Interviewer: How does a nanobody grip a mostly helical surface where greasy methionines lie among charged lysines? That is the problem posed by this site on a bacterial SCP2 domain-containing protein.

The target is MAIQFATEGWIKALQDELNSSEGYREAAKTWEGDFYFVVSKGGSIAEDVYMYMDLWHGECRDAFEVKDASEKEPAFIMTAPVDVWRKVVTKKLDPIKGMMSRQLKLKGNMMKIMKAPKAAIELVNCTAEIDTAWPE

The starting nanobody is QVQLQESGGGLVQPGGSLRLSCAASGSIDSDNPIGWYRQTPGNQRELVATIIVAGYTLYADSLKGRFTISRENAENTVYLQMNSLKPEDTAIYYCKYFKEISEDGSEEYWGQGTQVTVSS

Here is the predicted structure of the unmutated complex.
Amino acid sequence: MAIQFATEGWIKALQDELNSSEGYREAAKTWEGDFYFVVSKGGSIAEDVYMYMDLWHGECRDAFEVKDASEKEPAFIMTAPVDVWRKVVTKKLDPIKGMMSRQLKLKGNMMKIMKAPKAAIELVNCTAEIDTAWPE
Amino acid sequence: QVQLQESGGGLVQPGGSLRLSCAASGSIDSDNPIGWYRQTPGNQRELVATIIVAGYTLYADSLKGRFTISRENAENTVYLQMNSLKPEDTAIYYCKYFKEISEDGSEEYWGQGTQVTVSS
Repeated sequence: MAIQFATEGWIKALQDELNSSEGYREAAKTWEGDFYFVVSKGGSIAEDVYMYMDLWHGECRDAFEVKDASEKEPAFIMTAPVDVWRKVVTKKLDPIKGMMSRQLKLKGNMMKIMKAPKAAIELVNCTAEIDTAWPE
Repeated sequence: QVQLQESGGGLVQPGGSLRLSCAASGSIDSDNPIGWYRQTPGNQRELVATIIVAGYTLYADSLKGRFTISRENAENTVYLQMNSLKPEDTAIYYCKYFKEISEDGSEEYWGQGTQVTVSS
């Protein structure tokens, strides 16, 4: 059953995929840093959508949609419109390349992300396992 | 304490080739990203190609396989082989090195740039 992208259900599904993935666990085993993944307003997206993920030592310890960006102060905020996120999830855009070419906008220490390419790839692999319904 | 020196730029006709070199000196870590960016007047510097870590290299989509980045680890030198050059490749090409300075921060080092002009 397809899950609507950028919903509470979607980010919880991603949390489950990450926590059951041996590939992600191994690739991200030393990672320390939480994220907002933000879908920027535009098209059918009426308001910015903030998805919080607490990524720590190969696990996702918490994941939820927030309504107020000030609720958390994550180490990283990654922002893009839905069409860019779709390219990432469908593996048409490497997330590190997207960040370096400014298609994904990052607030946070870019060096830490660039030095963890396997973790980024395995995270994307987990997103690709979700049967995603995309906004039109 | 990190110094980057680009060379190999110049004037070339469309369809031609150039090889840029970036010699890095000072205290550098071979596991830190190093690569090439370019800039035209009035625009931000844009990614061309970068080596992130050994075996992981990224290229801008606009290059369409015309450029190749490589690294000579023993010499701390990074090369950009540029083939099938087009007038839109005309830019100042900069070498960039990222140095980690803290858990939450990094420092960027840039060379002075080398001009590439593609014109008949």

Designer: It needs to cover the nonpolar side chains while leaving the charges with partners or water. Structures and outcomes here are computed rather than measured, with each substitution's effect inferred from a prediction of the interface. Numbering runs sequentially along each chain, not by an antibody scheme.

Interviewer: What does Y56F do in the nanobody's CDR2?

Designer: Y56 hydrogen-bonds to the target's D94 and rests against P117 and I121. Predicted binding is essentially unchanged. Phenylalanine loses the bond but keeps the nonpolar contacts, which seem sufficient in this pose. The starting design remains the running best.

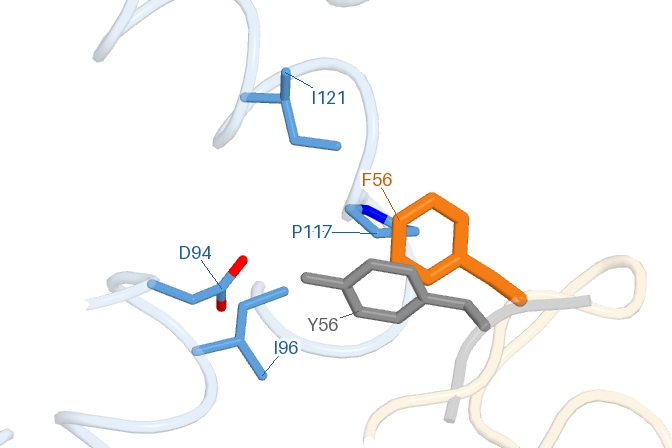
Y56F near the target's D94, I96, P117 and I121, with the old side chain gray, the new one orange and target residues blue. Each close-up shows one of several predicted models, with close polar atoms joined by dashes; the text goes by what most predictions agree on, which may be fewer bonds.

Interviewer: And D104E, in CDR3?

Designer: D104 has no consistent contact with the target. The design scores level with the running best. Glutamate finds no partner either, so the substitution is dropped.

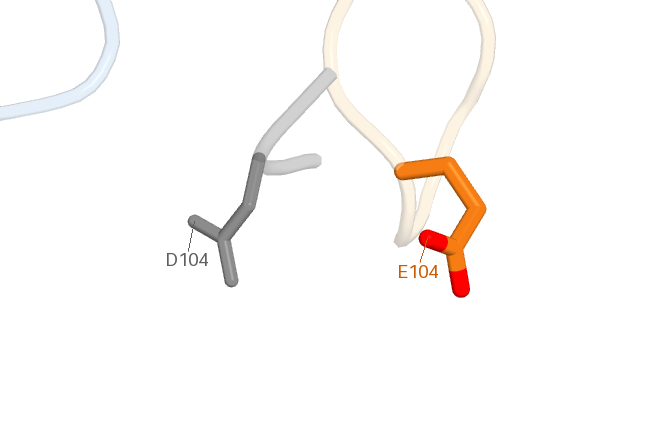
D104E, with the old binder overlaid on the new pose and no target residue close enough to draw.

Interviewer: What about I52Y/V53A in CDR2?

Designer: I52 lies against the target's M100 and M114, and V53 against P117. Predicted binding is much stronger, making this the running best. The nanobody repositions: Y52 meets I96, and A53 touches K115 and P117. In CDR1, D29 gains a salt bridge to K115 and D31 leans on that lysine, while A54 in CDR2 reaches K118. Some methionine contacts disappear. The new seating probably explains the gain, but neither substitution can be credited alone.

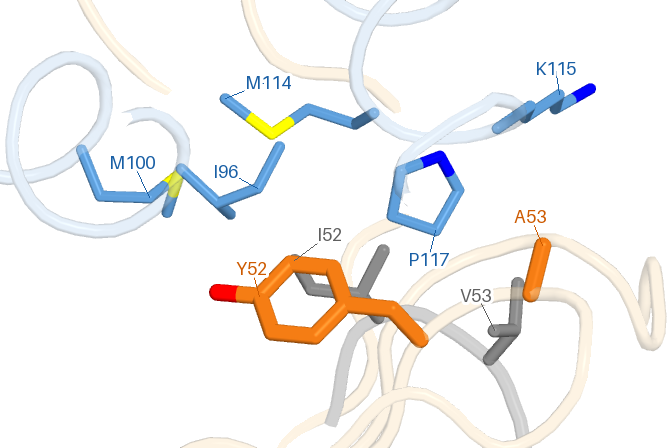
I52Y/V53A with the target's I96, M100, M114, K115 and P117.

Interviewer: How does Y59F fare on that background?

Designer: Y59, in CDR2, only grazes the target's K97. Predicted binding is improved, and F59 is carried forward. Its backbone hydrogen-bonds to K97, so any benefit from removing the hydroxyl is probably indirect, through how the chain settles.

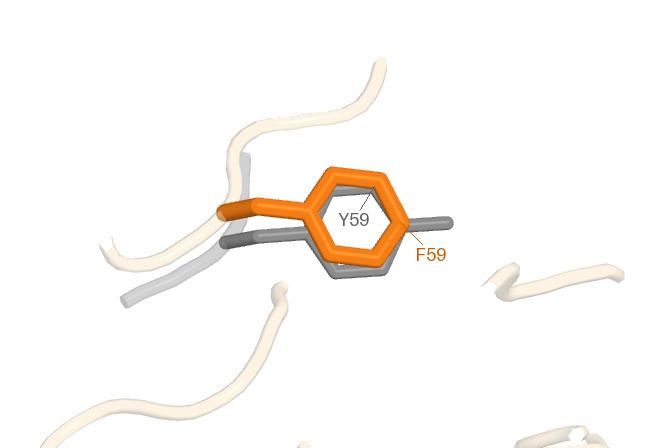
Y59F, with no target residue close enough to draw.

Interviewer: What happens with A54S?

Designer: A54 touches the target's K118 and hydrogen-bonds to it through its own backbone. Serine is expected to hurt badly. The prediction yields no reliable pose, so there are no contacts to explain why. Alanine stays.

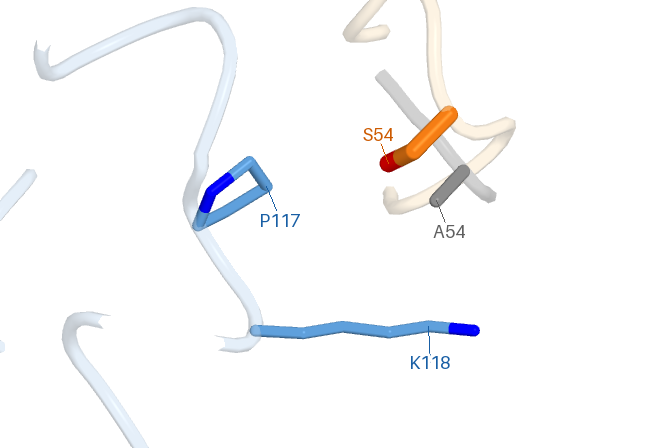
A54S beside the target's P117 and K118.

Interviewer: Suppose Y56F is made in the current running best?

Designer: Here Y56 bonds to the target's D94 and lies against D94, P117 and I121. This time the design is a far poorer predicted binder. F56 retains P117 and I121 but loses D94, and A54 comes off K118. The hydroxyl appears to anchor the loop in this pose, so a substitution tolerated earlier becomes costly.

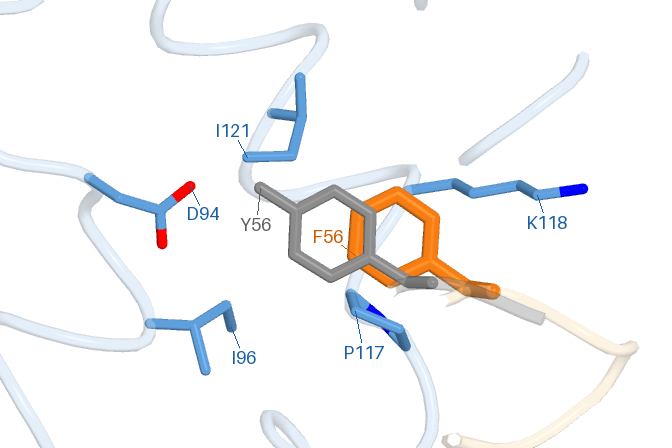
Y56F with the target's D94, I96, P117, K118 and I121.

Interviewer: And Y52M?

Designer: Y52 rests on the target's I96. Methionine scores far below the running best. It still reaches I96, but the nanobody moves. CDR3's F98 and I101 leave M100 and D31 leaves K115, despite new contacts with M111 and M114. The rigid ring may set the seating in a way a flexible chain cannot.

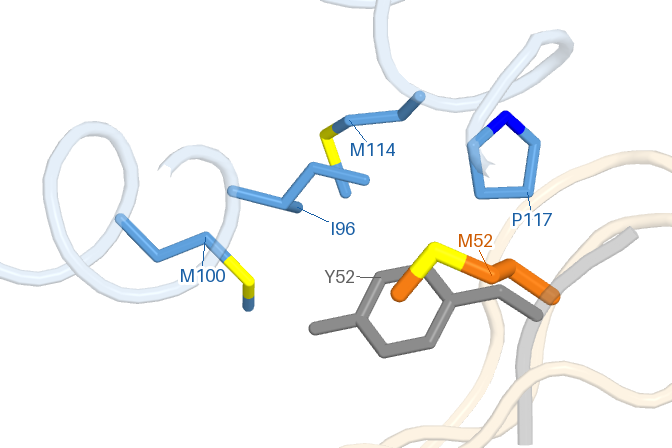
Y52M among the target's I96, M100, M114 and P117.

Interviewer: What does A54E do?

Designer: Alanine again starts with its contact and backbone bond to the target's K118. Glutamate is expected to help, and this becomes the running best. E54 extends along A116, P117 and K118 and hydrogen-bonds to the K118 backbone, though A53 lets go of P117. Reach probably matters, and might be what serine lacks. The nearby lysines could also favor an acid, but no salt bridge appears.

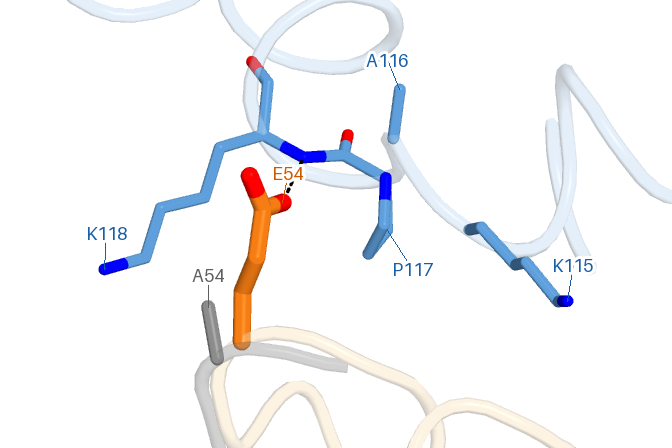
A54E with the target's K115, A116, P117 and K118.

Interviewer: How about N32L in CDR1?

Designer: N32 touches the target's M111 and hydrogen-bonds to K115. Predicted binding is sharply reduced. Leucine touches both but cannot make that side-chain bond. The pose changes, separating P33 from M111, Y52 from I96 and A53 from K115, while other contacts form with M100 and M114. The amide likely helps hold the nanobody in register.

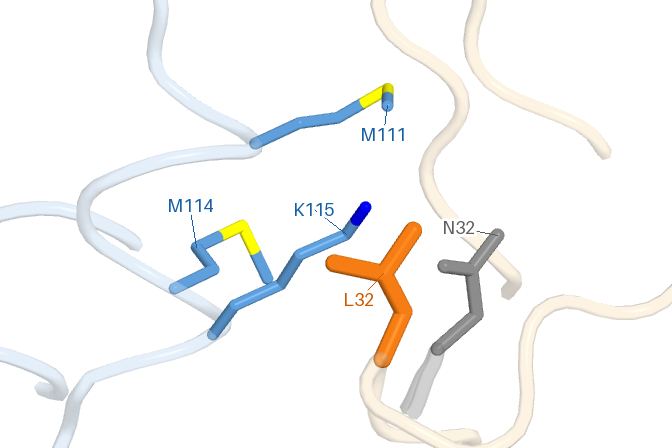
N32L near the target's M111, M114 and K115.

Interviewer: And L58I in CDR2?

Designer: L58 sits against the target's D94, I96 and K97. Predicted binding stays about the same. Isoleucine gives up D94 but keeps the others, suggesting that either branched shape serves. Leucine is retained.

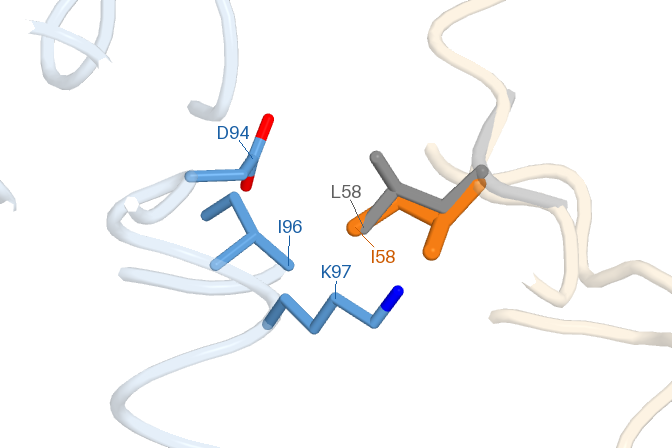
L58I with the target's D94, I96 and K97.

Interviewer: What comes of Y56H?

Designer: Y56 now touches the target's D94, I96, P117 and I121, and still bonds to D94. With histidine, predicted binding is much weaker. H56 holds only P117. E54 loses its bond to K118, and in CDR3, I101 leaves M100 and S102 loses a backbone bond to R102. The smaller ring seems unable to span tyrosine's partners.

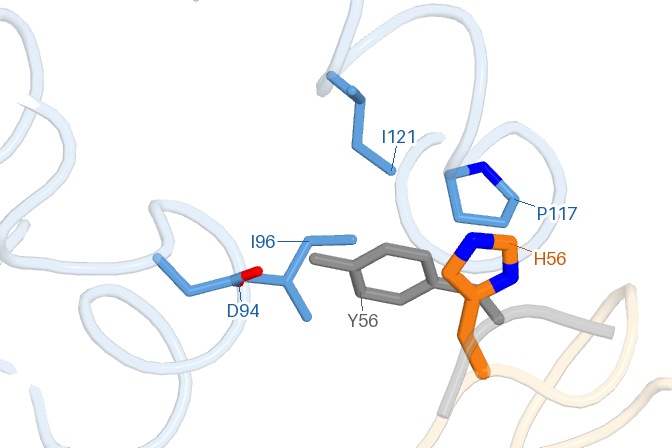
Y56H among the target's D94, I96, P117 and I121.

Interviewer: What about E100Y in CDR3?

Designer: The nanobody's E100 just brushes the target's M111. Tyrosine makes a far poorer predicted binder. It lies against M111 and M114, and E103 gains contact with G108, but N32 loses its K115 bond, P33 leaves M111 and I101 leaves the target's M100. The ring may crowd out more useful interactions.

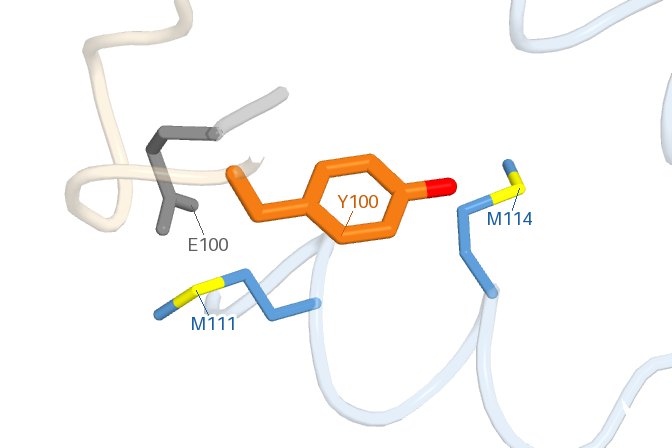
E100Y beside the target's M111 and M114.

Interviewer: And E100K, reversing the charge?

Designer: From the same glancing contact with M111, predicted binding is effectively unchanged. Lysine also stays at the margin, so the sign of the charge seems unimportant. The running best keeps glutamate.

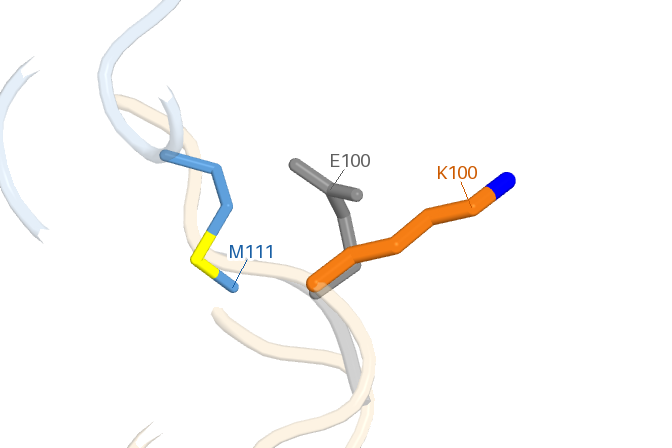
E100K near the target's M111.

Interviewer: How does D104T do?

Designer: D104 now skims the target's R102. The design scores about even with the running best and is not kept. Threonine is just as peripheral, and a new bond between the backbones of I101 and the target's M111 brings no evident benefit.

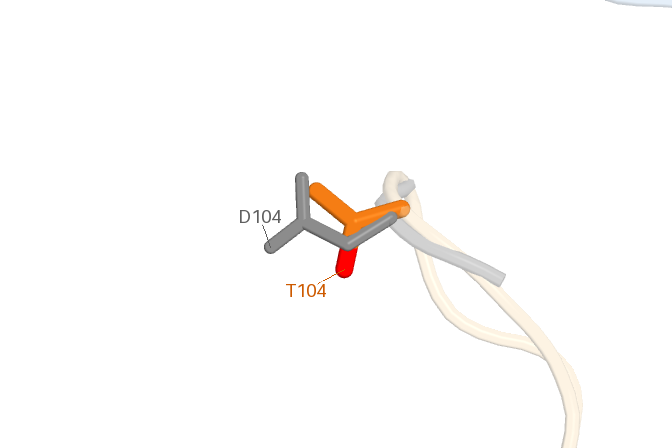
D104T, with no target residue near enough to show.

Interviewer: What happens with F59Y/E100M?

Designer: F59 has its backbone bond to the target's K97, and E100 grazes M111. Together the substitutions are expected to hurt greatly. Y59 makes no lasting contact, while the new methionine settles on M111 and M114. D29 loses its K115 salt bridge, and N32 loses both M111 and K115. This echoes the earlier results with Y59 and Y100, but the blame cannot be divided.

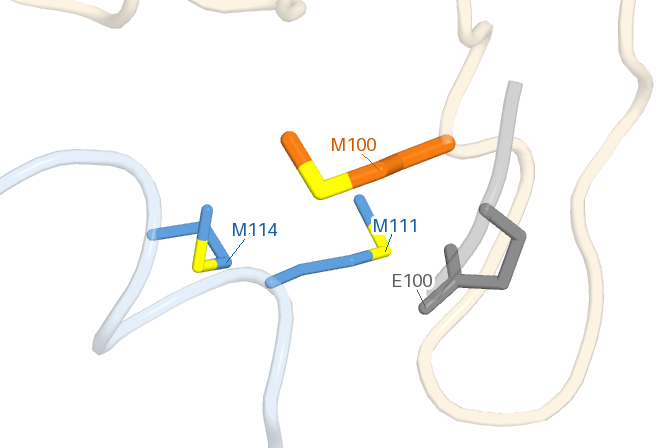
E100M beside the target's M111 and M114.

Interviewer: And Y52M with E54 in place?

Designer: Y52 still rests on the target's I96. The design scores below the running best, though less severely than before. M52 touches I96 and P117, yet I101 again leaves the target's M100. That repeated loss suggests the tyrosine indirectly supports CDR3's placement.

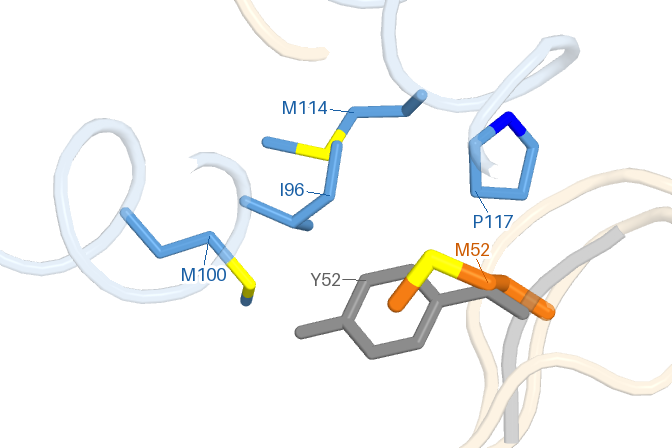
Y52M with the target's I96, M100, M114 and P117.

Interviewer: Which design is best overall?

Designer: The one carrying I52Y/V53A/A54E/Y59F. Its predicted binding is far stronger than the starting nanobody's, and its interface is modelled with confidence.

Its sequence is QVQLQESGGGLVQPGGSLRLSCAASGSIDSDNPIGWYRQTPGNQRELVATIYAEGYTLFADSLKGRFTISRENAENTVYLQMNSLKPEDTAIYYCKYFKEISEDGSEEYWGQGTQVTVSS

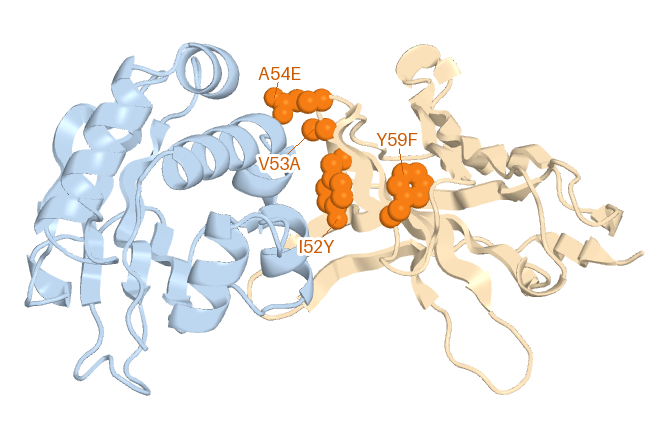
The whole final complex, with the target pale blue, the binder pale orange and side chains that differ from the start as orange spheres.

Interviewer: So what does this target want from a binder?

Designer: The predictions favor a CDR2 with tyrosine at 52 against the target's I96, paired with alanine at 53, and glutamate at 54 reaching the K118 backbone. Tyrosine at 56 both bonds to D94 and covers I96, P117 and I121. Leucine or isoleucine suits 58, and phenylalanine is preferred at 59, whose backbone joins D61's salt bridge in holding the target's K97.

They also favor polar partners for the target's K115, supplied by D29 and N32. In the best model, nonpolar P33, F98 and I101 cover the methionine patch, although those positions are not varied. Binder position 104 tolerates the polar residues tried, and 100 accepts either charge.

The predictions argue against methionine at 52, serine at 54, phenylalanine or histidine at 56 in this pose, leucine at 32 and tyrosine at 100. Extra contact with the target's methionines is not favored when it costs the hydrogen bonds that appear to position the nanobody.